Mutating a minibinder against a Corallococcus STAS domain-containing protein

The target was a STAS domain-containing protein from Corallococcus.

Target sequence: MEPSSATVRTLTPTESELAGAGVPLLLADAQRAFSAGVTTLLLDLRRVSRLDARAADTLVRLARRAPGHVRLVLLSPAPSARFILQALRLKEIFEIHEDAAEVLRAAS

Starting binder sequence: SDEQEEMLKKLKDKAEKVKNPKLKKLVKKLAKNVEKLIEKGPEMDVEEWAMKILRIIAAAEEILEAQ

The predicted pose of the binder on its target:
């Protein structure tokens, strides 16, 4: 028997949505995805050059809203972001991948 | 971890740059609280731990901005 269908939602937040005035928009988009029953929420960070403490706070707030079964994925965070993700132990919450195809393969 | 120790060192270095003696003492206390949280980290829920660390970092940045 085939396992439950996997549903991936990809969000591409701007720096404002991670650490500025746009934070409520990002959190609302994430909540809508969770309410829609996605099994994976992927945050595309390829256009984000830095991830500071404010952005890290937003990621933690997002994670606290996620149902326990949902995979949380960060795509291609900048090298400087990997430091803060490690320092704050966020790699225990978020998977980090360089390519969205890797996320789908890991799910199988 | 090395990253957590570097984070703590950066906070301690920021504390040494504070000119006001009362605020300097406060930032040094904040750094001590981060040190304690790093020691407790393996026993804490990671989301709770990260939020507490981030609150301390925000408080320290606010103090630095005020001077």
């Amino acid at each position: 028997m085939e396992p439950s269908s996997a549903t991936v939602r990809t969000l591409t937040p701007t720096e404002s949505e991670l650490a500025g005035a746009g934070v409520p928009l990002l959190l609302a988009d994430a909540q809508r995805a969770f309410s829609a029953g996605v099994t994976t929420l992927l945050l595309d960070l390829r256009r984000v050059s830095r991830l500071d403490a404010r952005a890290a706070d937003t990621l933690v707030r997002l994670a606290r809203r996620a149902p326990g079964h949902v995979r949380l994925v960060l795509l291609s965070p900048a090298p400087s972001a990997r430091f803060i993700l490690q320092a704050l132990r966020l790699k225990e919450i978020f998977e980090i991948h360089e390519d969205a195809a890797e996320v789908l393969r890991a799910a199988s | 971890s090395d990253e957590q120790e570097e984070m703590l060192k950066k906070l301690k270095d920021k504390a040494e740059k504070v000119k006001n003696p009362k605020l300097k003492k406060l930032v040094k206390k904040l750094a001590k609280n981060v040190e304690k949280l790093i020691e407790k980290g393996p026993e804490m829920d990671v989301e709770e731990w990260a939020m507490k660390i981030l609150r301390i970092i925000a408080a320290a940045e606010e103090i630095l901005e005020a001077q």

Nothing was measured at the bench, and all structures and effects on binding are a model's predictions.

Step 1 changed E to D at position 47 and A to E at position 50, in the binder's third helix. The pair was predicted to be severely damaging. Binder E47 had rested against target A63, R64 and I93, while A50 grazed target V60, L88 and L90. The variant could not be placed reliably. A charge forced into that hydrophobic patch was a plausible cause, though the shortening at 47 may also have mattered.

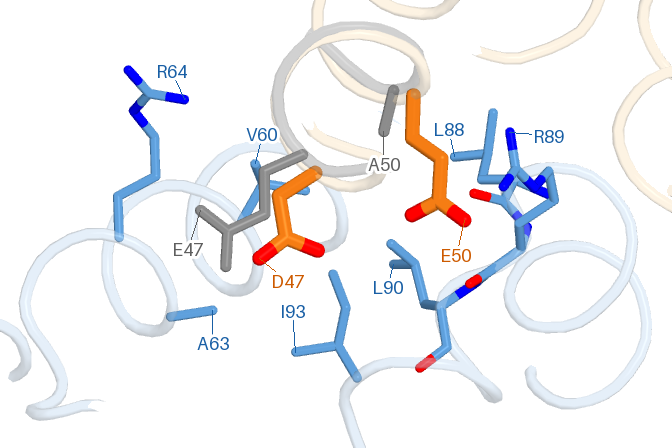
E to D at 47 and A to E at 50 overlaid on the earlier pose, with old side chains gray, new ones orange and target residues, including V60, R64, L88 and I93, blue. Here and below, any dashes link polar atoms that lie close in one sampled model; a bond that most other predictions lack is treated as absent in the text.

Step 2, V to P at position 46 of the binder, improved predicted binding. The valine had touched target R89 and I93, whereas proline lay against E92 and I93. This position begins the third helix, where proline's rigid ring is often well accommodated, so it may have steadied the helix start while still offering a nonpolar surface. The variant became the incumbent.

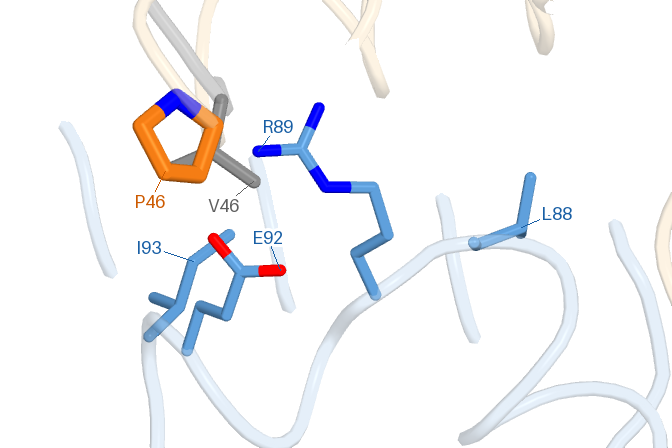
V to P at 46, with target L88, R89, E92 and I93.

Step 3 changed M to Y at position 7, in the binder's first helix, and ranked far lower than the incumbent. The methionine had made only light contact with target F83, A87 and L88. No dependable binding arrangement emerged with tyrosine, perhaps because its stiff ring could not fit where a flexible chain had.

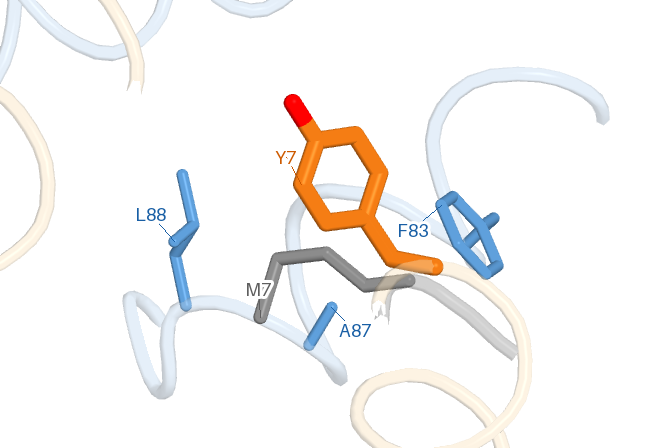
M to Y at 7 overlaid on the earlier pose, with target F83, A87 and L88.

Step 4 combined D to G at position 45, in the binder loop before the third helix, with E to L at position 47. Predicted affinity rose, and both mutations were carried forward. Leucine kept the contacts with target A63, R64 and I93 and added V60, a largely nonpolar set that probably suited it better than glutamate. Binder G45 only brushed target R89, where the aspartate had made no lasting contact, but it might have relaxed the loop, so the credit could not be divided.

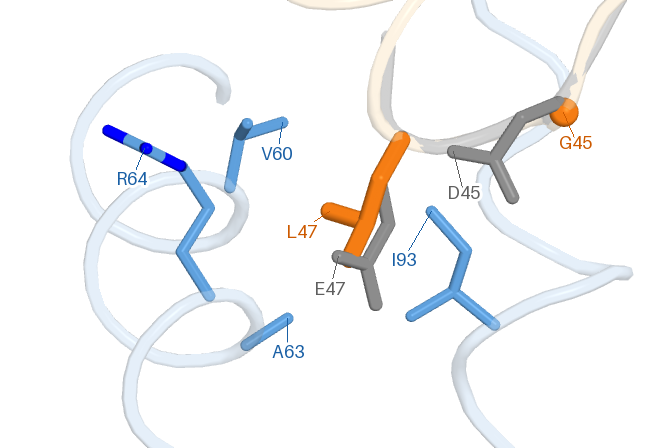
E to L at 47 and D to G at 45, with target V60, A63, R64 and I93.

In step 5, K to E at position 10 in the binder's first helix reduced predicted binding. A faint contact with target F83 disappeared. That seemed too little to explain the result, and the charge reversal may have contributed.

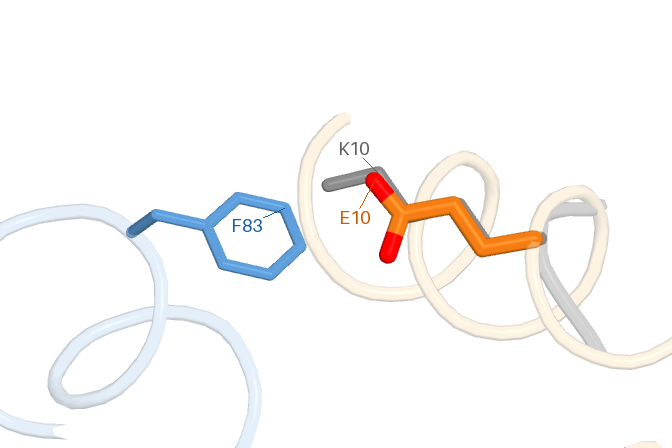
K to E at 10, with target F83.

Step 6 made two first-helix mutations, Q to W at position 4 and K to V at position 10, and the design ranked lower. Binder Q4 had leaned on target A87 and hydrogen-bonded to its backbone, but neither new residue held on to the target. Binder E3 also lost target F83, Q86 and A87. A new hydrogen bond from binder W49 to the target A87 backbone, and closer contact of binder A50 with target V60 and L88, apparently did not make up for the loosened first helix.

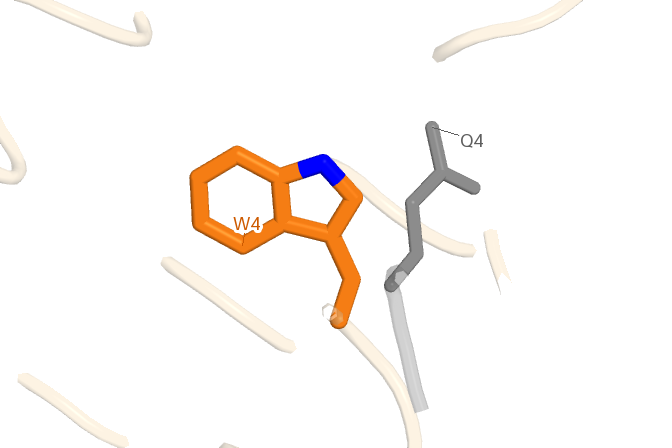
Q to W at 4, with the old binder overlaid on the new pose and no target residue near enough to draw.

Step 7, L to F at position 47 of the binder, was predicted to be damaging. Phenylalanine retained target A63, R64 and I93 but lost V60. Binder E3 and Q4 gave up contacts around target F83 and A87, while binder M7, W49 and I53 gained some there. The larger ring may have shifted how the whole binder sat.

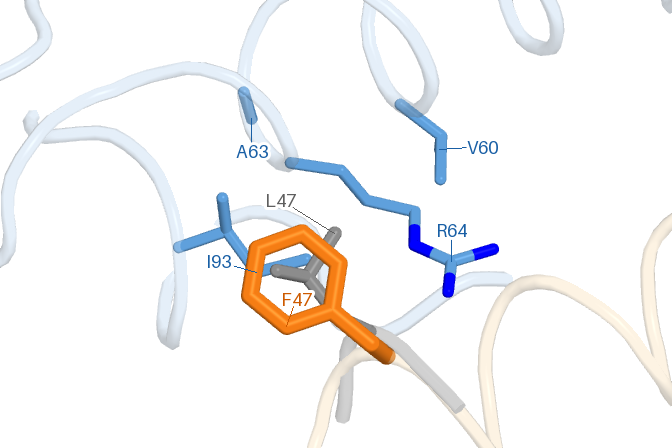
L to F at 47, with target V60, A63, R64 and I93.

Step 8 changed E to L at position 3 and E to N at position 6, and predicted affinity fell sharply. Both first-helix glutamates had lain against target F83, with binder E3 also reaching target Q86 and A87, and neither replacement kept a stable contact. The hydrogen bond from the binder G41 backbone to target R89 went too, as did the contact of binder L47 with target V60. Although binder W49 and I57 gained contacts, the spread of losses suggested a disturbance across the interface.

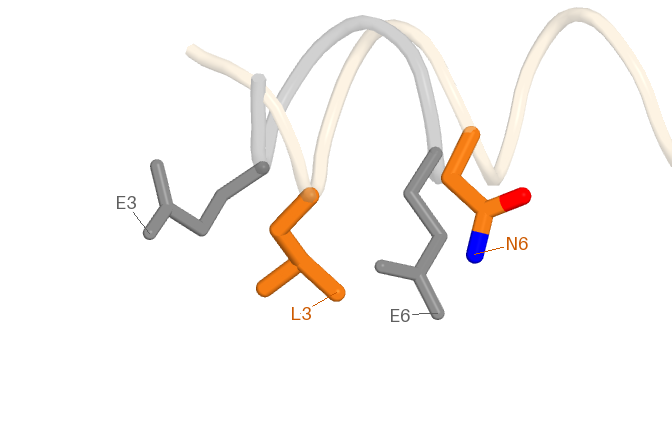
E to L at 3 and E to N at 6, with the old binder overlaid on the new pose and no target residue within drawing range.

Step 9 paired E to D at position 3 with M to L at position 51, in the binder's third helix. Predicted binding was greatly reduced. The shorter aspartate still met target Q86 and A87 but no longer F83, while leucine kept the methionine's contacts with target V60 and R64. Lost reach at position 3 was the visible difference, though it was not tested alone.

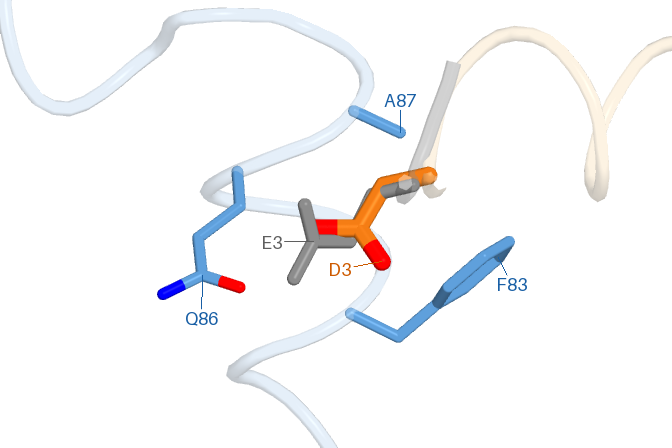
E to D at 3, with target F83, Q86 and A87.

Step 10, E to Y at position 3 with P to E at position 46, ranked far lower. Tyrosine preserved the contacts with target F83, Q86 and A87. Binder E46, however, left target E92 and I93 and only skimmed R89, which lost its hydrogen bond to binder G41. Binder E61 also came close to the like-charged target D52. Removing the proline and introducing an acid near target E92 may have unseated this end of the third helix.

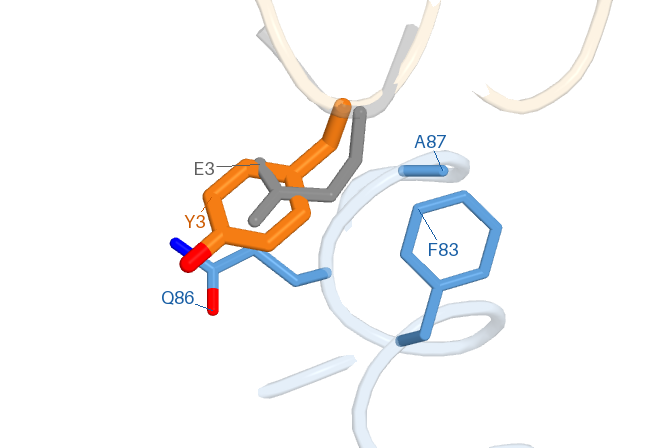
E to Y at 3, with target F83, Q86 and A87.

With L to N at position 47 of the binder in step 11, predicted affinity fell. Asparagine touched only target R64, giving up V60, A63 and I93. A short polar side chain seemed unable to cover the nonpolar patch that leucine had spanned.

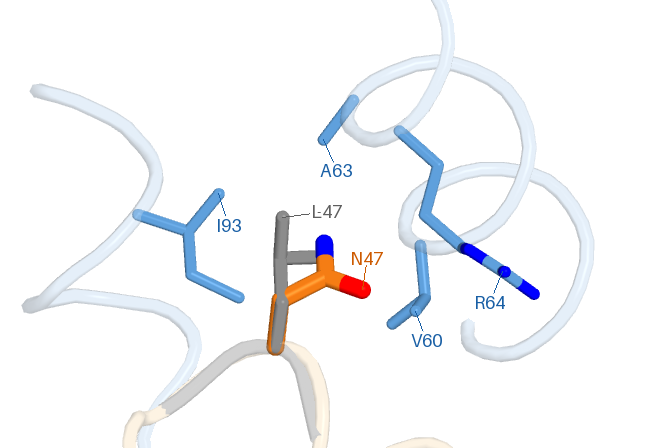
L to N at 47, with target V60, A63, R64 and I93.

Step 12 changed E to Q at position 3 and M to Q at position 51, a combination predicted to be damaging. Binder Q3 kept the glutamate's contacts, while Q51 held target V60 but lost R64. Either the missing charge at 3 or the added polarity beside target V60 could have been responsible.

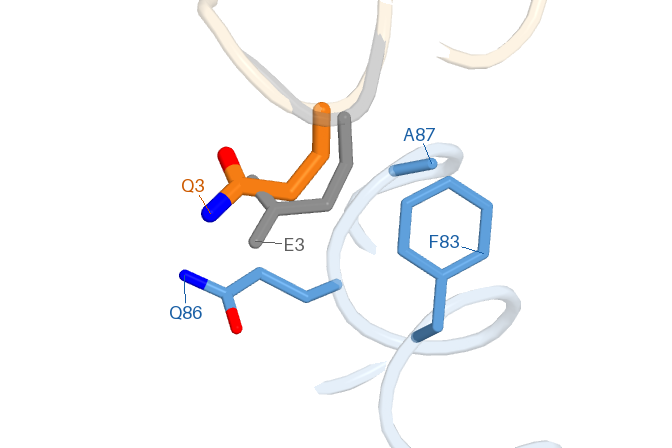
E to Q at 3, with target F83, Q86 and A87.

Step 13 joined L to F at position 47 with M to W at position 51, and predicted binding was reduced. This time phenylalanine kept all of leucine's partners, but tryptophan let go of target V60 and R64. As in step 7, binder E3 and Q4 lost contacts while M7 and W49 gained them, here joined by K10. Aromatic bulk on this stretch again appeared to reseat the binder.

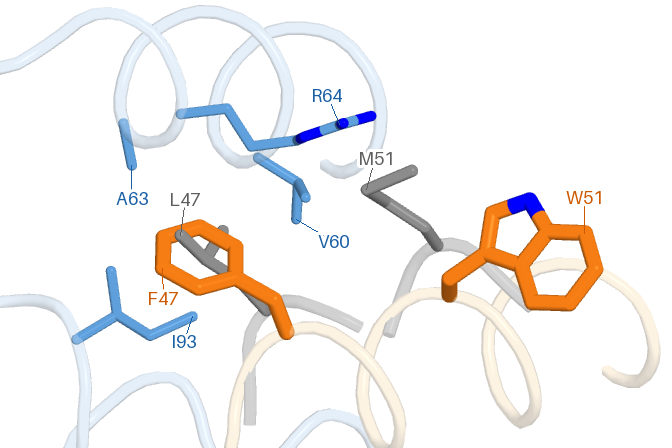
L to F at 47 and M to W at 51, with target V60, A63, R64 and I93.

Step 14, A to M at position 58, farther along the binder's third helix, was predicted to be advantageous. Alanine had made no persistent contact, whereas methionine reached target D57. The long, flexible chain probably extended the interface at its edge. This design became the incumbent.

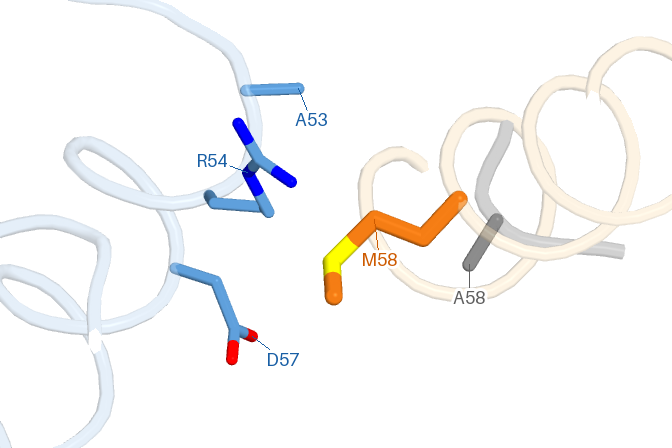
A to M at 58, with target A53, R54 and D57.

Step 15 changed G to S at position 41, in the binder's second helix, and W to F at position 49, in the third. It ranked higher, and both mutations were kept. Serine retained the backbone hydrogen bond to target R89 and added another to the same arginine. Phenylalanine stayed against target L88 and R89 but released A87. Target R89 also gained a hydrogen bond from the binder M44 backbone and contact with binder P46, while binder L47 lost target A63. A snugger hold on the arginine was the likely benefit, though neither mutation was isolated.

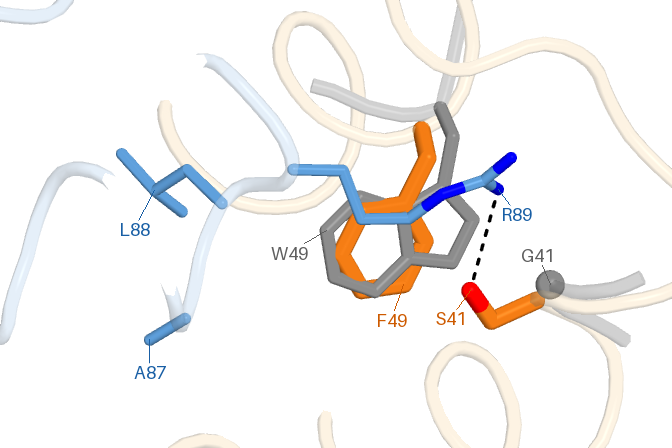
W to F at 49 and G to S at 41, with target A87, L88 and R89.

In step 16, L to Y at position 54 and E to M at position 65, both in the binder's third helix, made predicted affinity fall steeply. Leucine had nestled among target A53, A56, D57 and L88. Tyrosine hydrogen-bonded to target D57 and touched V60, but abandoned both alanines and L88. Position 65 stayed off the interface, so the loss of close nonpolar contact at 54 was the likelier cause.

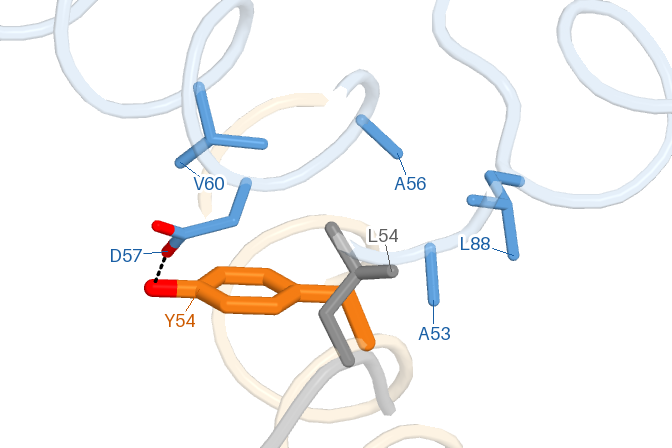
L to Y at 54, with target A53, A56, D57, V60 and L88.

Step 17, I to L at position 57 in the binder's third helix, left predicted binding essentially unchanged. Either side chain merely grazed target A53, as might be expected of a conservative swap at the rim. A new contact between binder A50 and target L90 brought no evident benefit, and the incumbent stayed.

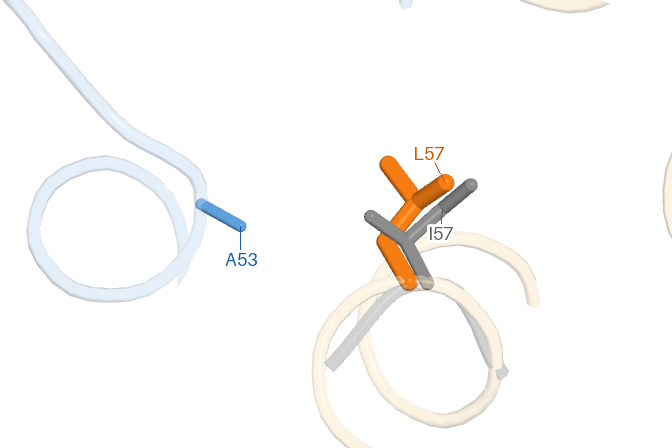
I to L at 57, with target A53.

Step 18 combined M to L at position 44, in the binder loop, with L to Y at position 54, and was predicted to be highly damaging. The binder M44 backbone had bonded to target R89, and L54 had covered target A53, A56, D57 and L88. The variant's placement was too uncertain to read new contacts. Tyrosine at 54, shared with step 16, was the main suspect, although it was never tried alone.

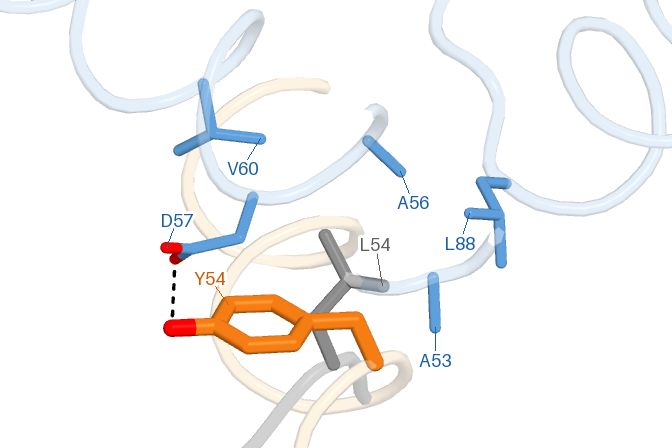
L to Y at 54 overlaid on the earlier pose, with target A53, A56, D57, V60 and L88.

The best design overall came from step 15 and ranked far higher than the start, with a confidently predicted interface. It carried G to S at position 41, D to G at 45, V to P at 46, E to L at 47, W to F at 49 and A to M at 58.

Final binder sequence: SDEQEEMLKKLKDKAEKVKNPKLKKLVKKLAKNVEKLIEKSPEMGPLEFAMKILRIIMAAEEILEAQ

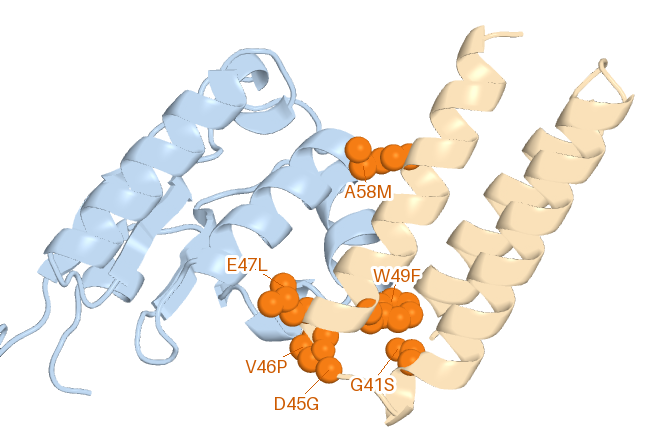
The whole final complex, with the target pale blue, the binder pale orange and side chains that differ from the start as orange spheres.

Against this target, the predictions favored a binder whose third helix laid mostly aliphatic side chains along the surface formed by target A53, A56, V60, L88 and I93. That meant proline at binder position 46, leucine at 47 and 54, and methionine at 51, with the untested I53 against target L88 and a methionine at 58 reaching target R54 and D57. They also favored surrounding target R89 with hydrogen bonds from binder S41 and the backbone of M44, in a loop containing G45, with F49 alongside. On the binder's first helix, they favored keeping E3, Q4, E6 and M7 against target F83, Q86 and A87, including the glutamine's hydrogen bond to the target backbone.

On the evidence of single mutations, the binder changes to avoid were tyrosine at 7, glutamate at 10, and an aromatic or short polar residue at 47. With less certainty, since they came only in pairs, the predictions also disfavored an acid at 46 or 50, tyrosine at 54, and the replacements tried for binder E3, Q4, E6 and M51.